Substitutions in a minibinder against the response regulator ArlR

Target, ArlR from Bacillota (possibly a single domain): MRVLIVEDHIDVASVIEAALLDERFETEVCHNGRTGLERALDASYDVMILDIMLPDVSGHYVLKEIRKAGLTTPVLFLTARDSVEDRVIGLDYGADDYLTKPFDVAELLARVRALSRRKGSIFQEDQIAYRRIRMSPQAHDAFVDKNPLHLTVKEYELLEYFLVNAEQILTRQQIFYRVWGFNSDSGSAVVDVYVHYVRKKLALYGCDDYVQTVRGVGFMLKES

Starting binder, 64 residues: DDDDDEDYTPKEKRFAKLMRQFRKVYKKKGKDDATKYFFQLLERMASKNPRMMKLYKKFLKKLQ

Backbone model:
Amino acid sequence: MRVLIVEDHIDVASVIEAALLDERFETEVCHNGRTGLERALDASYDVMILDIMLPDVSGHYVLKEIRKAGLTTPVLFLTARDSVEDRVIGLDYGADDYLTKPFDVAELLARVRALSRRKGSIFQEDQIAYRRIRMSPQAHDAFVDKNPLHLTVKEYELLEYFLVNAEQILTRQQIFYRVWGFNSDSGSAVVDVYVHYVRKKLALYGCDDYVQTVRGVGFMLKES
Amino acid sequence: DDDDDEDYTPKEKRFAKLMRQFRKVYKKKGKDDATKYFFQLLERMASKNPRMMKLYKKFLKKLQ
Repeated sequence: MRVLIVEDHIDVASVIEAALLDERFETEVCHNGRTGLERALDASYDVMILDIMLPDVSGHYVLKEIRKAGLTTPVLFLTARDSVEDRVIGLDYGADDYLTKPFDVAELLARVRALSRRKGSIFQEDQIAYRRIRMSPQAHDAFVDKNPLHLTVKEYELLEYFLVNAEQILTRQQIFYRVWGFNSDSGSAVVDVYVHYVRKKLALYGCDDYVQTVRGVGFMLKES
Repeated sequence: DDDDDEDYTPKEKRFAKLMRQFRKVYKKKGKDDATKYFFQLLERMASKNPRMMKLYKKFLKKLQ
């Protein structure tokens, strides 16, 4: 599986590339739109990750040109959260999927894997989901069936981490570092508070039992 | 255990390189989004390998 990355921000491109290499993808990185277009036309890629905001031409222009050339390479756009223009233009040019910045690395990987299988299922094959729970990066919220949970930022990050690691035990320390980051002078007890908040919102739709306590260790997302 | 630290796999070498890159980014102002991506990636990689998790925890202590 070979992925073309078109991203002008060196550090972001480095993280995306390293994440894909760790998942045994092959990668090529371009830092501007014209080079990205040339590479996409000259070689075969299974997925293209394409930033919309590039220094020379827009990612929409690049997508338009590769489709005009007859290529059906699946494209994952990286978009700014606040850009209404990017959402409208993306729909017009038929991008296969979107990921808003700032994004979760695990979510990027899941979307690339889904696109590499060339399955654009509307039944959530290409999104972070577990049973009745689905994440929506666009809404920055999650849904049980079709009902929004109205998550806060921290609740969203916590539930997303559970879904990405479904049916695996996550220690309080792992959760704390992932959701609260490098500010480690807070106690990990905050994890228990936020697990309670997420359980309460899941309980509205009968899914609170999905988040199981593993006494003395941590928590696990698993349907009973 | 201690003797294995000098015989790094290519994946472990890549992990060490990423930690050095992250340290540079972390010391810069105004790169909060990039810092978060590095934390996510490093944690994901470390969780798959106990040796890398050990290195990662040492790295986090030295960071601040």

The site combines a helical stretch of ArlR, from Asp11 to Glu23, with the Pro102 to Asp104 loop and the helix after it. The binder's first two helices cover it. Binder Tyr37, Phe38 and Leu41 surround target Val15, while binder Lys11, Arg44 and Lys48 form salt bridges at the acidic patch of target Asp22 and Glu23.

All structures and binding effects here are computed, and none has been measured. Each mutant is built from and compared with the incumbent, the best design so far.

1. D33E with A34T ranks better and becomes the incumbent. The longer Glu33 rests against target Pro102, which Asp33 only grazes. Thr34 trades alanine's contact with target Asp11 for light touches on His9, Asp11 and Val12, and binder Lys29 gains a hydrogen bond to target His9. Either substitution could be responsible.

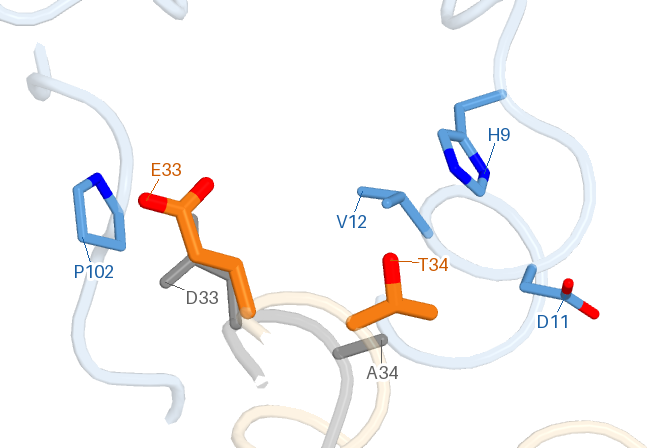
D33E and A34T, old side chains gray and new ones orange, with target His9, Asp11, Val12 and Pro102 in blue. Only one of the repeated predictions is pictured each time, with dashes for its possible hydrogen bonds; the text counts only contacts that most of the models share.

2. F38Y with Q40E is predicted to be damaging. Tyr38 adds a hydrogen bond to target Asp11, but binder Gln21 loses its bonds to target Asp11 and Ser14, and binder Val25 leaves Asp11. Glu40 gains a backbone bond to target Ala106 while bringing negative charge near Asp104. Repulsion and displaced neighbors may outweigh the new bonds.

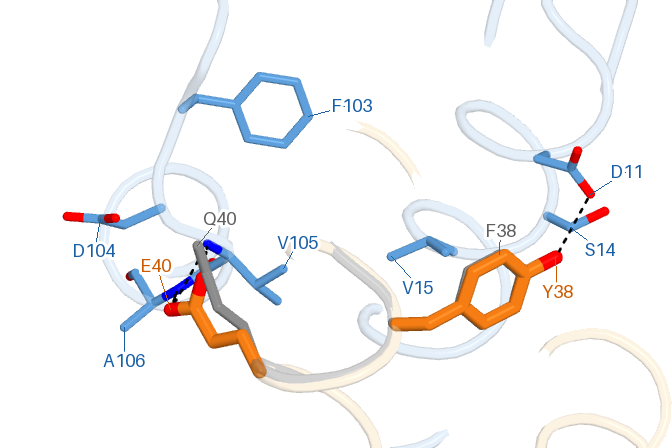
F38Y and Q40E with target Asp11, Val15, Asp104 and Val105.

3. M45R with K48N ranks far worse. In the incumbent, Met45 lies against target Asp22, and Lys48 pairs with Asp22 and Glu23. Neutral asparagine cannot form those salt bridges, a plausible cause, but the mutant cannot be placed reliably enough to read its contacts.

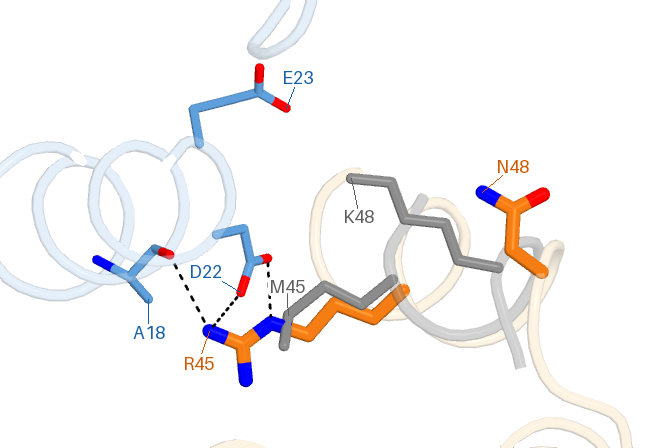
M45R and K48N with target Ala18, Asp22 and Glu23.

4. Q40P with R44L is predicted to be severely damaging. Gln40 normally bonds to the backbone of target Val105, and Arg44 pairs with target Glu23. Neither replacement has a side chain capable of this, and proline tends to break helices. The modelled complex is too uncertain to say more.

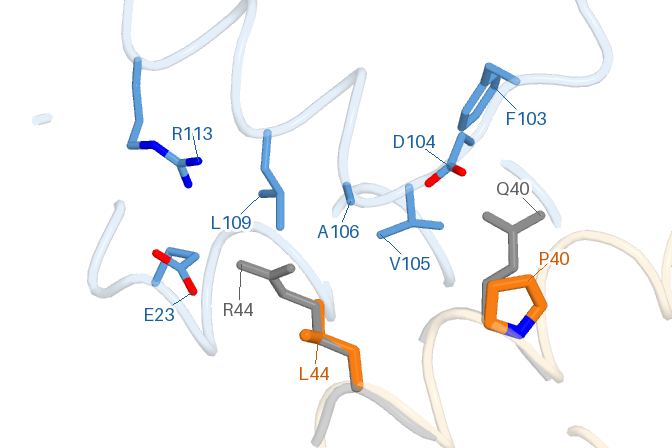
Q40P and R44L with target Glu23, Asp104, Val105 and Leu109.

5. With R44Y and M52L, the design ranks worse. Tyr44 stays against target Leu109 but turns the Glu23 salt bridge into a hydrogen bond, and binder Lys29 loses target His9. Position 52 makes no lasting contact with ArlR. A rigid ring may fit poorly at 44, though its effect is not isolated.

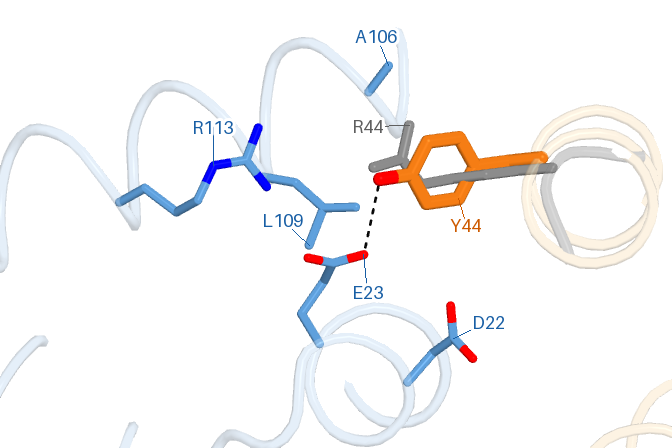
R44Y with target Glu23, Leu109 and Arg113.

6. E33A with K48F ranks far worse. Ala33 hardly reaches target Pro102, and Phe48 abandons target Asp22 and Glu23 without finding another partner. Both mutants lacking Lys48 have fared very badly, suggesting that the acidic patch needs its positive charge.

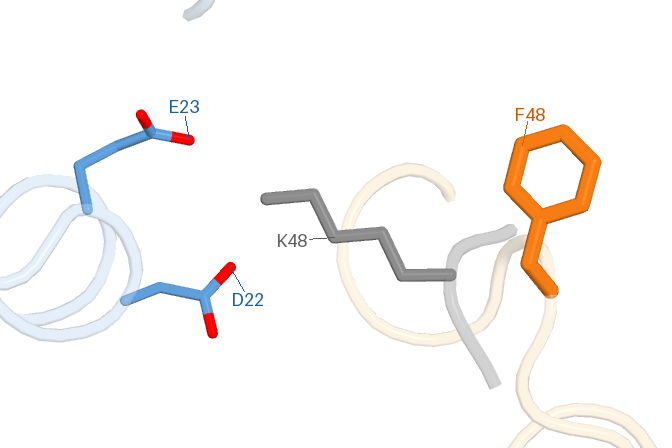
K48F with target Asp22 and Glu23.

7. Q21R, F38Y and R44L together are predicted to be damaging. Arg21 forms a salt bridge with target Asp11 but gives up glutamine's bond to Ser14, and Tyr38 again bonds to Asp11. Leu44 loses target Glu23 and only brushes Leu109. Binder Val25 and Lys29 also lose their contacts, so the gains at Asp11 seem not to cover the costs.

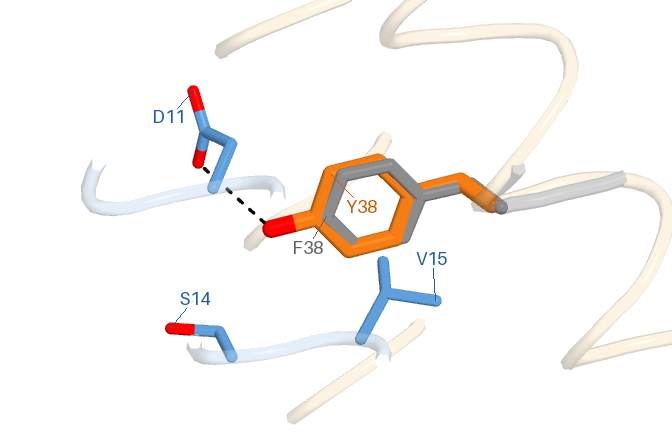
F38Y with target Asp11, Ser14 and Val15.

8. K36S with L41V is predicted to be advantageous, and both are carried forward. Val41 keeps leucine's contacts with target Val15, Ala18 and Ala19 and adds Val105. Its compact, branched side chain may nest better in this nonpolar patch. Position 36 has no stable target contact, making Val41 the likelier contributor.

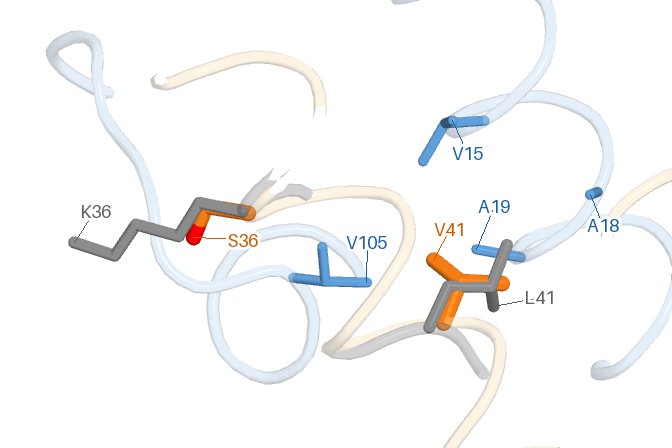
K36S and L41V with target Val15, Ala18, Ala19 and Val105.

9. R23K with R51K is predicted to be tolerated, and the incumbent stays. Both substitutions preserve charge at positions that do not engage ArlR.

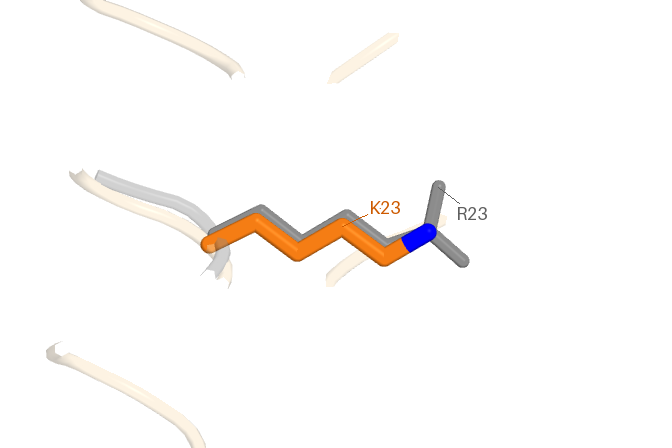
R23K, with no target residue near enough to draw.

10. D5E with R23K ranks about level and is not kept. Neither position 5, in a loop, nor position 23, in the first helix, holds a target contact before or after.

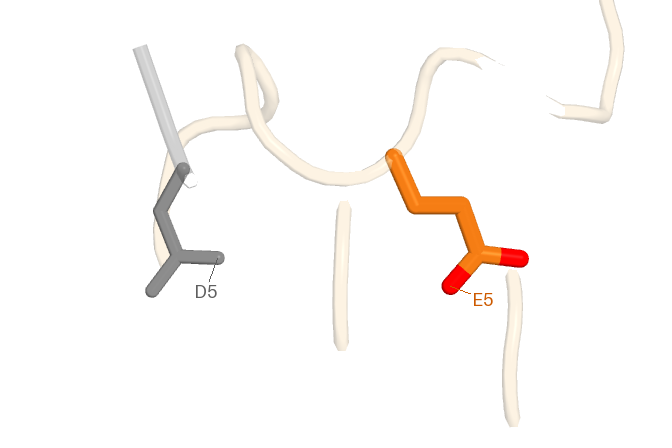
D5E, with the old binder overlaid on the new pose and no target residue within drawing range.

11. The combination K29L, E33V and Y37L ranks worse. Leu29 cannot keep lysine's hydrogen bond to target His9, while Val33 still meets target Pro102. Leu37 retains target Val12, Val15 and Phe103 but loses tyrosine's contact with Pro102 and its bond to the Phe103 backbone. The lost hydrogen bonds are reasonable suspects.

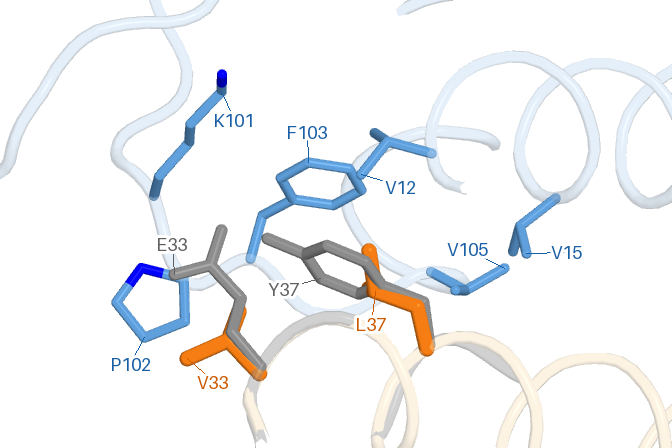
E33V and Y37L with target Val12, Val15, Pro102 and Phe103.

12. V25Y, E33D and R44M rank better together, giving a new incumbent. Tyr25 sets a larger side chain against target Asp11, and Asp33 remains on target Pro102. Met44 gives up the salt bridge to target Glu23 but keeps Leu109, adds Ala19 and removes a positive charge near Arg113. Its flexible, unbranched chain may reach where leucine and tyrosine do not, although the credit cannot be divided here.

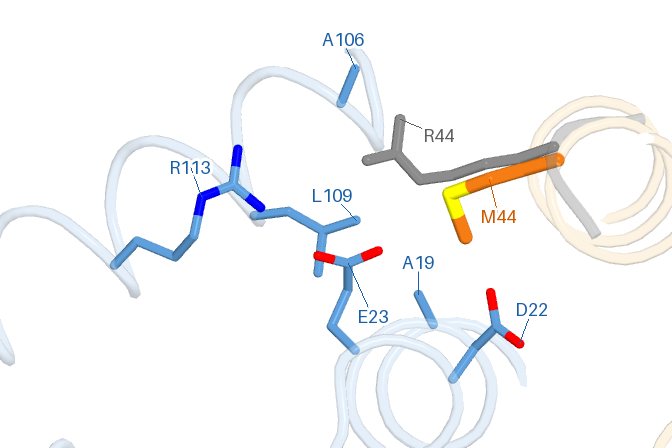
R44M with target Ala19, Glu23, Leu109 and Arg113.

13. K24R with D33E leaves the ranking essentially unchanged, so the incumbent stands. Position 24 stays clear of ArlR, and either acid at 33 rests on target Pro102. This hints that the gain in mutant 1 owes more to Thr34, though the surrounding sequence has since changed.

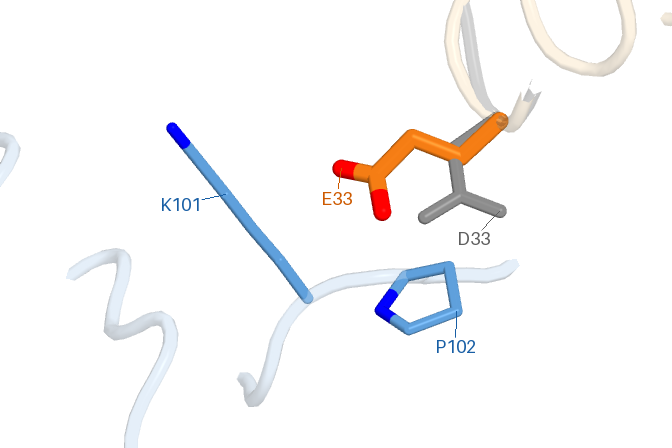
D33E with target Lys101 and Pro102.

14. Y25V with T35S is predicted to be damaging. Val25 touches target Asp11 just as Tyr25 does, and position 35 has no persistent target contact, so the contacts alone do not explain the drop. The ring may simply cover more surface.

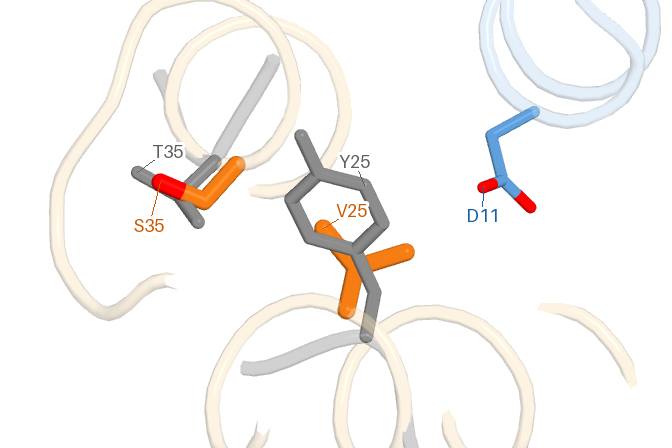
Y25V and T35S near target Asp11, with the old binder overlaid on the new pose.

15. K24R, D33E and S47K are predicted to be tolerated but are not adopted. Glu33 again stays on target Pro102, and neither Arg24 nor Lys47 finds a steady partner on ArlR.

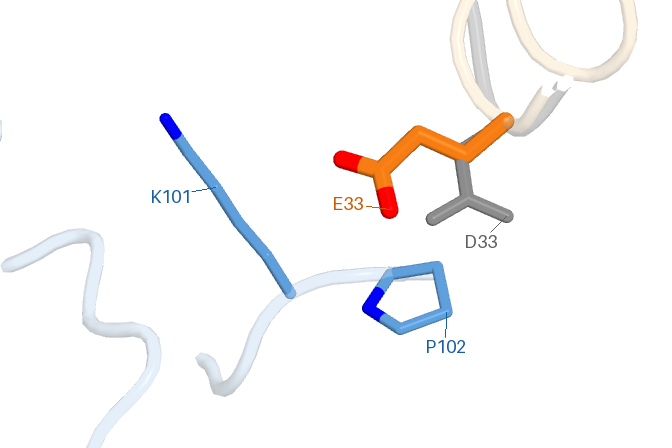
D33E beside target Lys101 and Pro102.

16. T35S with L55I ranks about the same as the incumbent, which is retained. Neither position engages the target. Since Ser35 appears harmless here, the drop in mutant 14 probably comes from losing Tyr25.

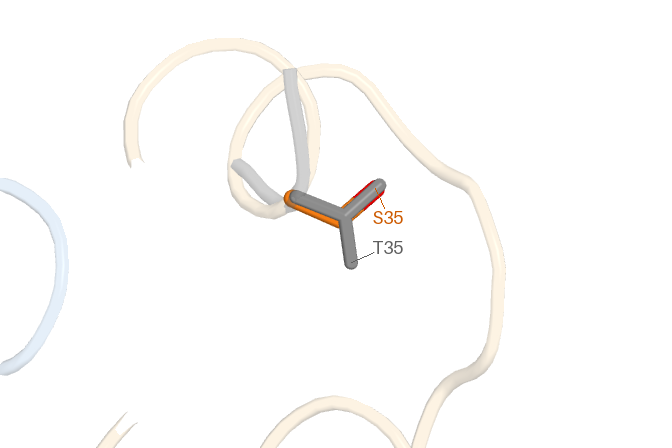
T35S, with no target residue close enough to show.

The best design overall is mutant 12, carrying V25Y, A34T, K36S, L41V and R44M. It ranks far better than the start, and its interface is predicted with confidence.

Final binder: DDDDDEDYTPKEKRFAKLMRQFRKYYKKKGKDDTTSYFFQVLEMMASKNPRMMKLYKKFLKKLQ

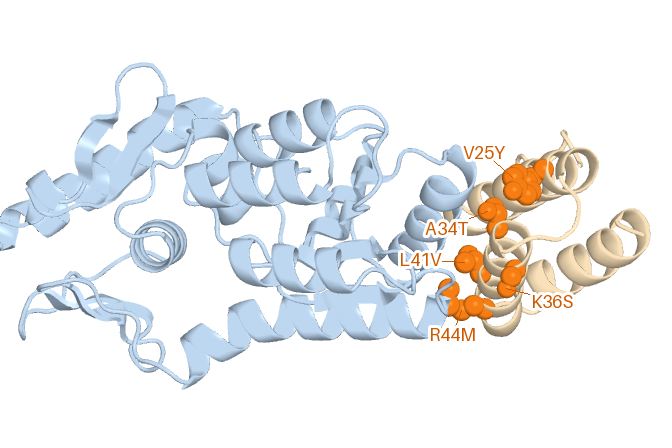
The final complex, target pale blue and binder pale orange, with side chains that differ from the start as orange spheres.

The predictions favor a nonpolar center with polar anchors around it. Binder Phe38, compact Val41 and flexible Met44 cover target Val15, Ala18, Ala19, Val105 and Leu109, while Tyr37 offers both a ring for packing and a hydrogen bond to the target Phe103 backbone. Near target Asp11, they favor a large aromatic at binder position 25 and a neutral hydrogen-bonding Gln21. Binder Gln40 holds the backbone of target Val105, and Lys48 supplies positive charge to target Asp22 and Glu23, assisted at Asp22 by the untested Lys11. Either acid serves at position 33.

The predictions disfavor replacing Lys48 with an uncharged residue, proline or glutamate at 40, leucine at 37, tyrosine at 38, and leucine or tyrosine at 44, though each was tested only alongside other substitutions. Conservative changes away from the interface are predicted to make little difference.